# Designing a minibinder against a bacterial S23 ribosomal protein

The target is a bacterial S23 ribosomal protein, possibly just one domain of it, and the binder is a 94-residue helical miniprotein.

Target sequence: MSNFRNLLIWQKAMALVTRIYTATGSFPKEEMFGLTSQIRRCGVSIPSNIAEGYGRSANAEMIRFLNIATGSLFELQTQLEIAYNVSYISEEIFNNLIQDTRELEIMLVSFTNKIKQRN

Starting binder: DDDDDDDDDDERDERDRKIAQLVYDWAVARNNNYSPKELFEFMKENNISLDGFFRAMAQVAQEAPEGSEERIVIQGMIDAAMEELLREEEEEEQ

A model of the two together, with the target as the first chain:
Amino acid sequence: MSNFRNLLIWQKAMALVTRIYTATGSFPKEEMFGLTSQIRRCGVSIPSNIAEGYGRSANAEMIRFLNIATGSLFELQTQLEIAYNVSYISEEIFNNLIQDTRELEIMLVSFTNKIKQRN
Amino acid sequence: DDDDDDDDDDERDERDRKIAQLVYDWAVARNNNYSPKELFEFMKENNISLDGFFRAMAQVAQEAPEGSEERIVIQGMIDAAMEELLREEEEEEQ
């Protein structure tokens, strides 16, 4: 078994993706190749890049993938706010998802900085 | 009527603030001088889950001004928690 599965940040990112697919499942069908697709792609990118970074032997490569995951997280936050502003998700769903992304954000930034500090 | 849905959000926010206050006061009382293991032991003694801790830390980070002492203190706690989680993960791989 690959050891990235034991990382809390990966597990929380995977759970976030599930919640994103649930929340976007009721979006208008017009958005199938629009906002729905974009939100899901950004969501999937987060745990994917965490896993790929953890598999790298060089810290610089690991940091690069973790930075990509963090960038995808910021993009996801923006897209969720757009979805809320156009009334595709309720305020309750939006607040819960945004809180989930902020928890993951502080964890990702801290993890990346810890890797930067390794000798 | 106005107690049902609004109370759920308010109760969660109050719990998050209570957690944040507990860990913040603990860290300040120790002059921000503690090990990652000491932080986890404190959380265990106070029935603070990892999910509750990170939720509370994310809320303070959102509310505290950038560069404030509050932001600096909570960042230290976040870093200590992530350090301990990484150390535990590496031990489990052994």

The site combines the target's N-terminal region, including N6, L7, L8 and K12, with Y54 and a long helical face running from E92 to R118. The binder meets it mainly with helices 3 and 4.

Nothing here comes from an experiment: all structures and all effects on binding are a model's predictions. Each step makes one mutation in the working design, the best binder so far, and is judged against it.

## Step 1: E90→K

Problem. Is predicted binding impaired by E90→K in the binder's helix 4?

Solution. Yes, it is impaired. Binder E90 forms a salt bridge with target R118, whereas lysine finds no steady partner. Reversing the charge removes an attraction and brings a positive group near an arginine, which likely explains the loss. E90 stays.

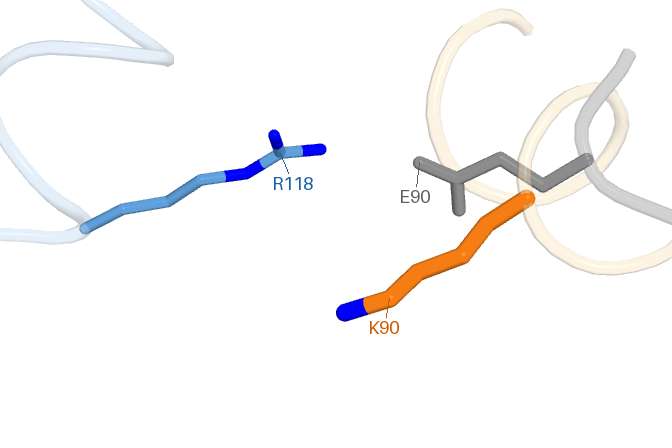
Binder E90→K beside target R118, with the old side chain gray, the new one orange and target residues blue. Throughout, dashed lines are the polar contacts of just the one model drawn; the text follows the consensus of the predictions, so the two can differ.

## Step 2: Q75→A

Problem. Is it correct to say that the Q75→A variant, altered in helix 4, outperforms the working design in predicted binding?

Solution. Incorrect; it underperforms. Binder Q75 only grazes target S110, and alanine makes no lasting contact. A backbone hydrogen bond between binder R55 and target Q99 also disappears, but these small changes do not clearly explain the result. Q75 stays.

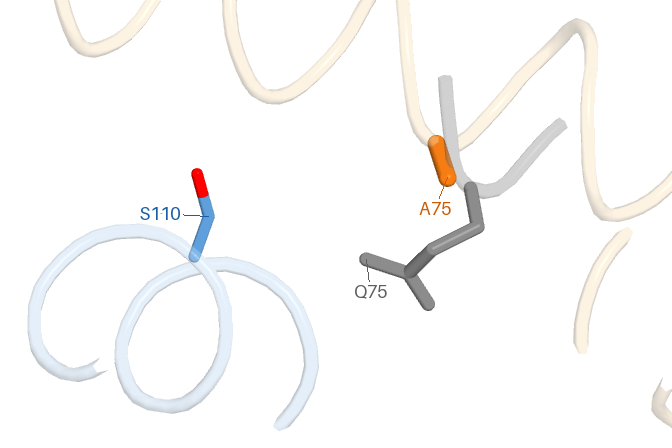
Binder Q75→A near target S110.

## Step 3: D79→L

Problem. Is the effect of D79→L, in helix 4, on computed affinity positive, negative or null?

Solution. Strongly negative. Binder D79 hydrogen-bonds to target S110, and with leucine the model cannot place the binder reliably at all. Leucine is similar in size but cannot accept a hydrogen bond, so this spot probably needs a polar partner for the serine hydroxyl. D79 stays.

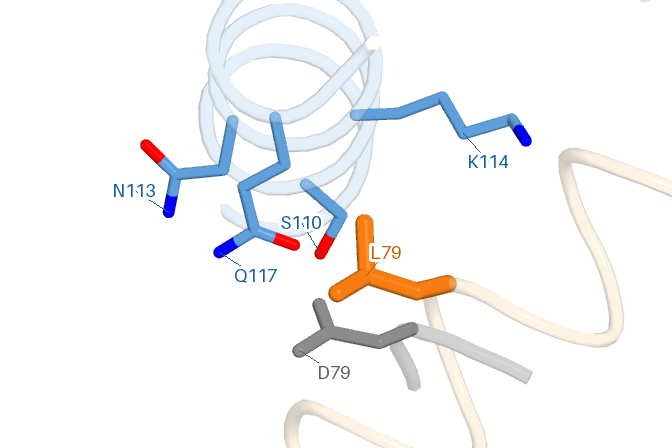
Binder D79→L among target S110, N113, K114 and Q117.

## Step 4: A58→W

Problem. Does the A58→W variant, altered in helix 3, hold the target more tightly in the model?

Solution. Seemingly not; its predicted grip loosens greatly. Binder A58 rests against target R102 and E103, while the tryptophan variant has no dependable bound arrangement. Where a methyl group already reaches the opposite helix, a large indole ring probably has no room. A58 stays.

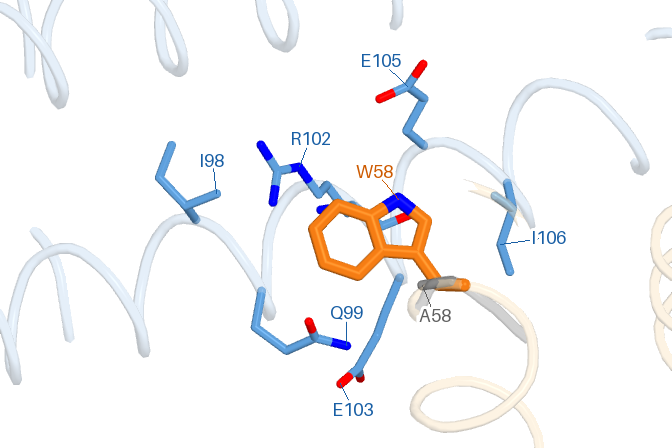
Binder A58→W, laid onto the earlier design's pose, with target I98, Q99, R102, E103, E105 and I106.

## Step 5: E83→F

Problem. Is this binder improved by E83→F in helix 4?

Solution. It appears not; predicted binding worsens. Binder E83 both lies against target K114 and pairs with its charge. Phenylalanine keeps the packing but loses the salt bridge, the binder shifts position, and its R55 no longer packs against target Q99. Nonpolar contact seems a poor substitute for the charge pair, so E83 stays.

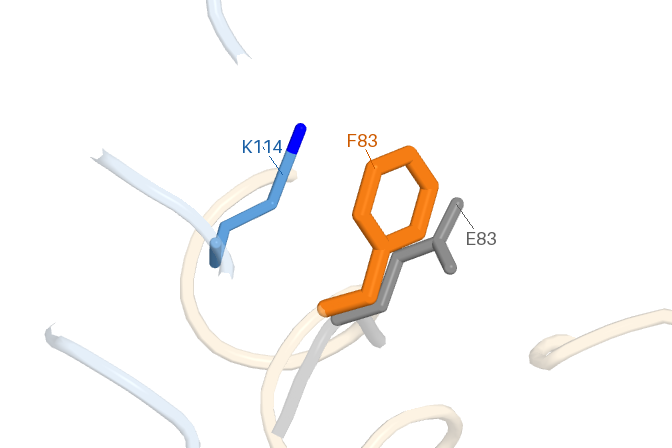
Binder E83→F beside target K114.

## Step 6: R12→L

Problem. What does R12→L, in helix 1, do to modelled binding?

Solution. Nothing notable; it holds steady. Leucine gives up the hydrogen bond from binder R12 to target N96, while binder E89 picks up contact with target L7. The lost bond may be worth little, since water can often satisfy polar groups at an interface's edge. The mutation is not carried forward.

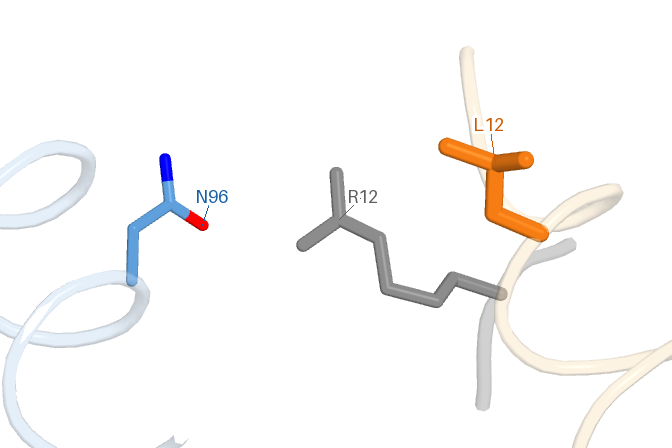
Binder R12→L near target N96.

## Step 7: L85→H

Problem. Is predicted binding impaired by L85→H in helix 4?

Solution. Not at all; it is enhanced. Binder L85 packs against target L8. Histidine preserves that contact and adds a hydrogen bond to the same residue's backbone, a plausible source of the gain, since its ring can both pack and bond.

Contacts also rearrange around helix 3. Binder R55 trades its contacts with target Q99 and its salt bridge to target E103 for a backbone hydrogen bond with E103. Like charges draw close too: binder D51 with target E103, and binder R55 with target K12. H85 joins the working design.

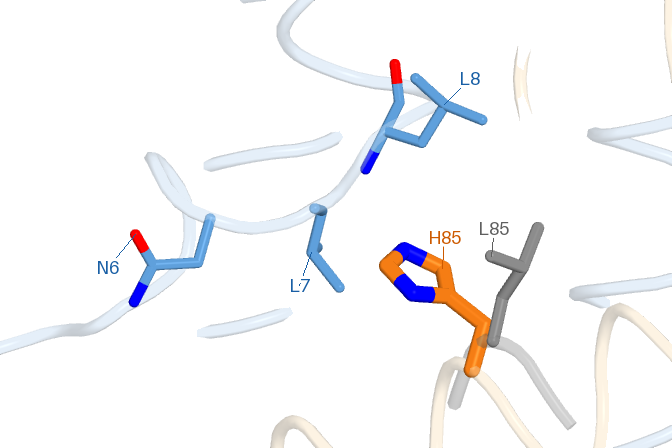
Binder L85→H with target N6, L7 and L8.

## Step 8: L86→I

Problem. Is it correct to say that the L86→I variant, altered in helix 4, outperforms the working design in predicted binding?

Solution. Incorrect; performance is on par. Both isomers pack against target F111. Isoleucine also reaches target K114, while binder A58 loses touch with target I106. Either hydrophobic shape seems to cover the aromatic ring adequately, and L86 stays.

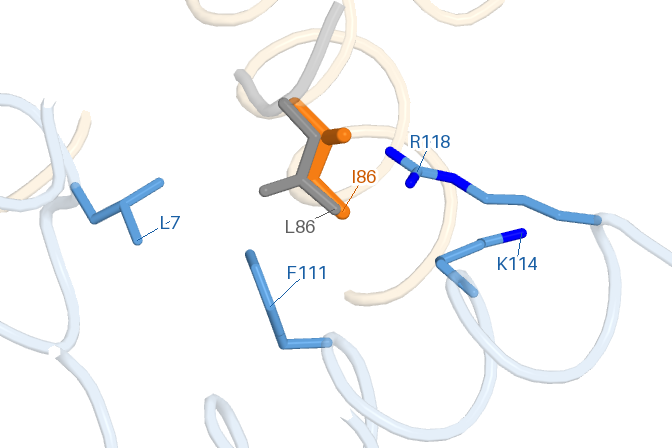
Binder L86→I with target L7, F111, K114 and R118.

## Step 9: E89→V

Problem. Is the effect of E89→V, in helix 4, on computed affinity positive, negative or null?

Solution. Positive. Binder E89 packs against target N6 without a charge partner, whereas valine packs against both N6 and target L7. A compact nonpolar group likely suits that leucine better than a carboxylate does.

Nearby, binder L86 gains contact with target K114, and binder E93 swaps packing on target N3 for a hydrogen bond to its backbone. Farther off, binder Q62 loosens from target R102. V89 joins H85 in the working design.

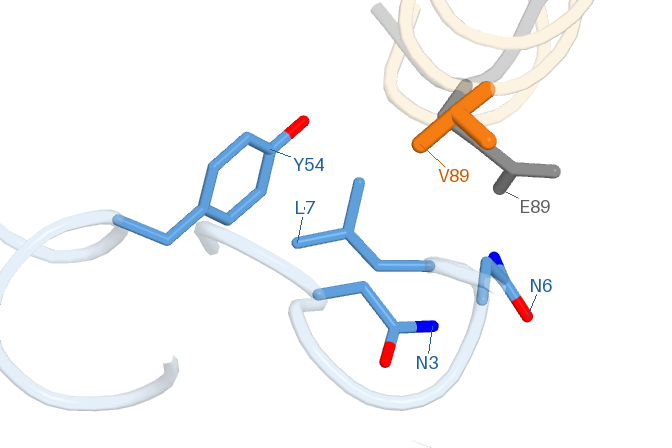
Binder E89→V with target N3, N6, L7 and Y54.

## Step 10: Q62→F

Problem. Does the Q62→F variant, altered in helix 3, hold the target more tightly in the model?

Solution. Seemingly yes. Binder Q62 now only brushes target Q99 and R102, whereas phenylalanine settles against target R102, E105 and I106. The ring probably helps by covering the isoleucine and the hydrocarbon stems of its charged neighbors. F62 joins the working design.

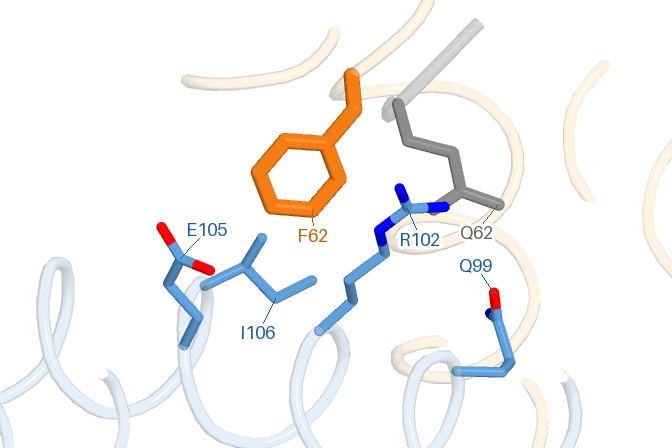
Binder Q62→F with target Q99, R102, E105 and I106.

## Step 11: A58→G

Problem. Is this binder improved by A58→G in helix 3?

Solution. It appears not; predicted binding is about the same. Glycine gives up alanine's packing on target R102 and E103 but makes a backbone hydrogen bond with target Q99. Binder R55, whose salt bridge to target E103 has returned in the working design, exchanges it for a backbone hydrogen bond. Together with step 4, this suggests that smallness matters more here than the methyl group itself. A58 stays.

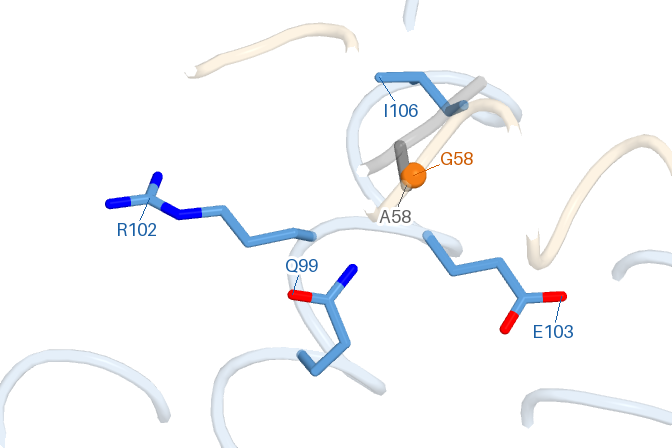
Binder A58→G with target Q99, R102, E103 and I106.

## Step 12: D8→S

Problem. What does D8→S, in helix 1, do to modelled binding?

Solution. Nothing notable; it holds steady. Neither residue makes lasting contact with the target, which probably explains the indifference. The salt bridge from binder R55 to target E103 drops out again without evident cost. D8 stays.

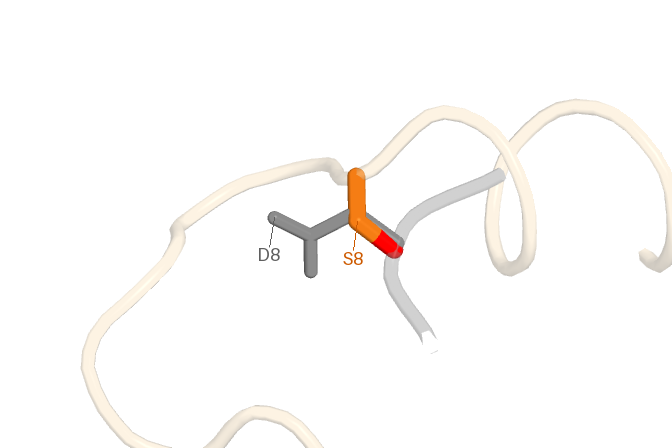
Binder D8→S, with no target residue close enough to draw.

## Step 13: E92→A

Problem. Is predicted binding impaired by E92→A in the binder's helix 4?

Solution. No, it is preserved. Binder E92 hydrogen-bonds to target N6, and alanine offers no replacement. As in step 6, a peripheral hydrogen bond to an asparagine seems dispensable. With no gain either, the binder keeps E92.

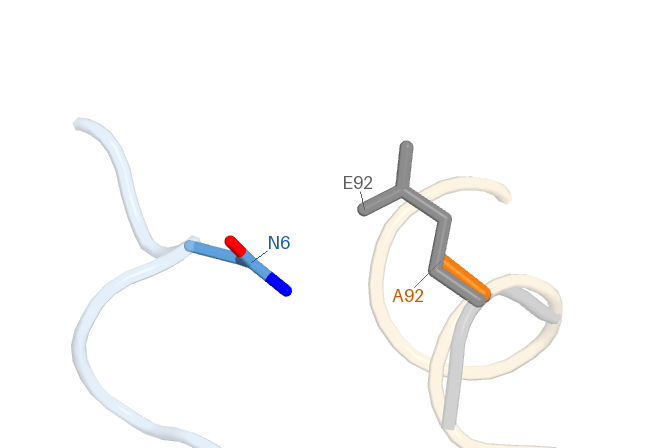
Binder E92→A near target N6.

## Step 14: F54→V

Problem. Is it correct to say that the F54→V variant, altered in helix 3, outperforms the working design in predicted binding?

Solution. Incorrect; it underperforms. Binder F54 spans target L8 and M107, but valine reaches only M107. Packing is also lost between binder A58 and target R102, binder F62 and target I106, and binder M82 and target F111. The large ring apparently fills a hydrophobic space and helps seat both helices. F54 stays.

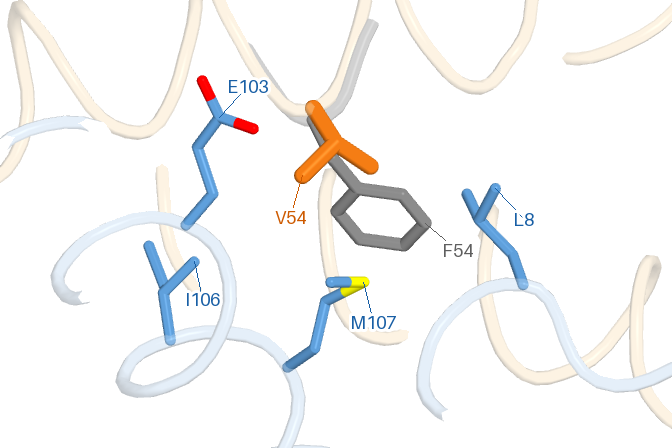
Binder F54→V with target L8, E103, I106 and M107.

## Step 15: F62→K

Problem. Is the effect of F62→K, in helix 3, on computed affinity positive, negative or null?

Solution. Negative. Lysine still lies against target R102 but loses the ring's contacts with target E105 and I106, and it puts a positive charge beside the arginine. Binder A58 gains contact with I106, yet lost coverage and repulsion probably outweigh that. F62 stays.

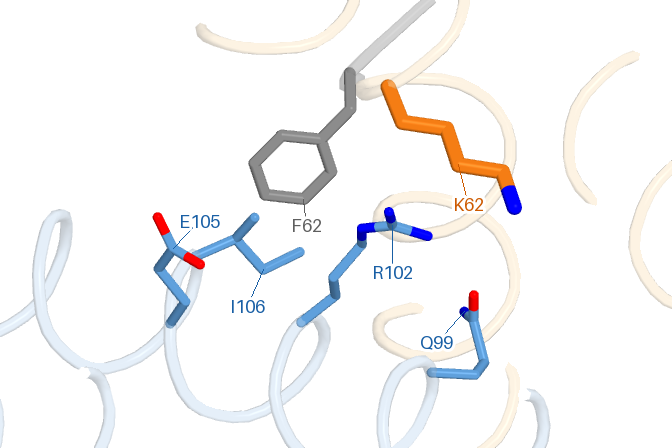
Binder F62→K with target Q99, R102, E105 and I106.

## Step 16: R55→F

Problem. Does the R55→F variant, altered in helix 3, hold the target more tightly in the model?

Solution. Seemingly not; its predicted grip loosens. Binder R55 packs against target E103 and forms a salt bridge with it, though it sits near the like charge of target K12. The phenylalanine variant packs against target Q99 and E103 and makes a backbone hydrogen bond with E103, while binder A58 loses contact with target R102.

The missing salt bridge is an incomplete explanation, since steps 7, 11 and 12 lose it without a net penalty. A flexible, polar side chain may simply suit these polar surroundings better than a rigid ring. R55 stays.

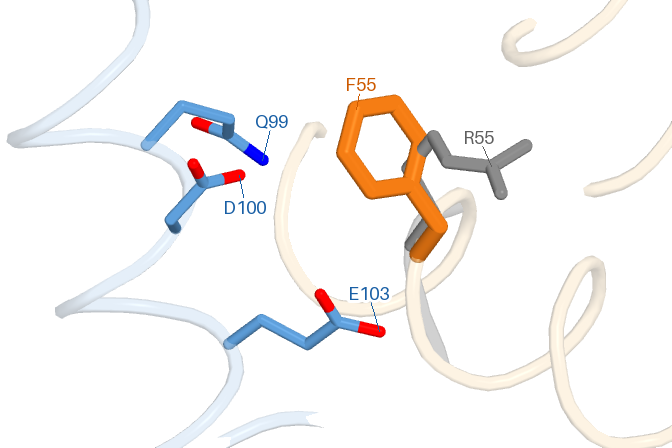
Binder R55→F with target Q99, D100 and E103.

## What this target wants from a binder

The best design carries L85→H, E89→V and Q62→F. Its predicted binding is far better than the starting binder's, and the model is confident in its interface.

Final binder: DDDDDDDDDDERDERDRKIAQLVYDWAVARNNNYSPKELFEFMKENNISLDGFFRAMAQVAFEAPEGSEERIVIQGMIDAAMEEHLREVEEEEQ

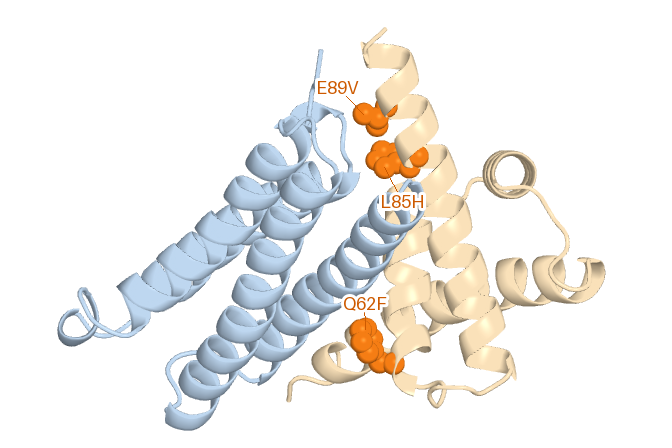
The final complex, with the target pale blue, the binder pale orange and side chains that differ from the start as orange spheres.

The predictions favor broad hydrophobic coverage from helices 3 and 4. That means aromatic rings at binder position 54, across target L8 and M107, and at 62, over target R102, E105 and I106. It also means leucine or isoleucine at 86 against target F111, and valine at 89 against target N6 and L7. Binder I78 and M82 add packing on the target's long helix, though neither is mutated here.

Around this core, the predictions favor well-matched polar groups: binder D79 for target S110, acids at 83 and 90 for target K114 and R118, and H85 for the side chain and backbone of target L8. Binder R55, near target E103, and Q75 are also worth keeping, for less certain reasons. Position 58 should stay small, while binder positions 8, 12 and 92 tolerate the substitutions tried.

The changes predicted to do most harm are bulk at binder position 58 and a hydrophobic replacement for D79. The model also disfavors shrinking F54 or Q75, putting phenylalanine at 55 or 83, and placing lysine at 62 or 90, where it faces a target arginine.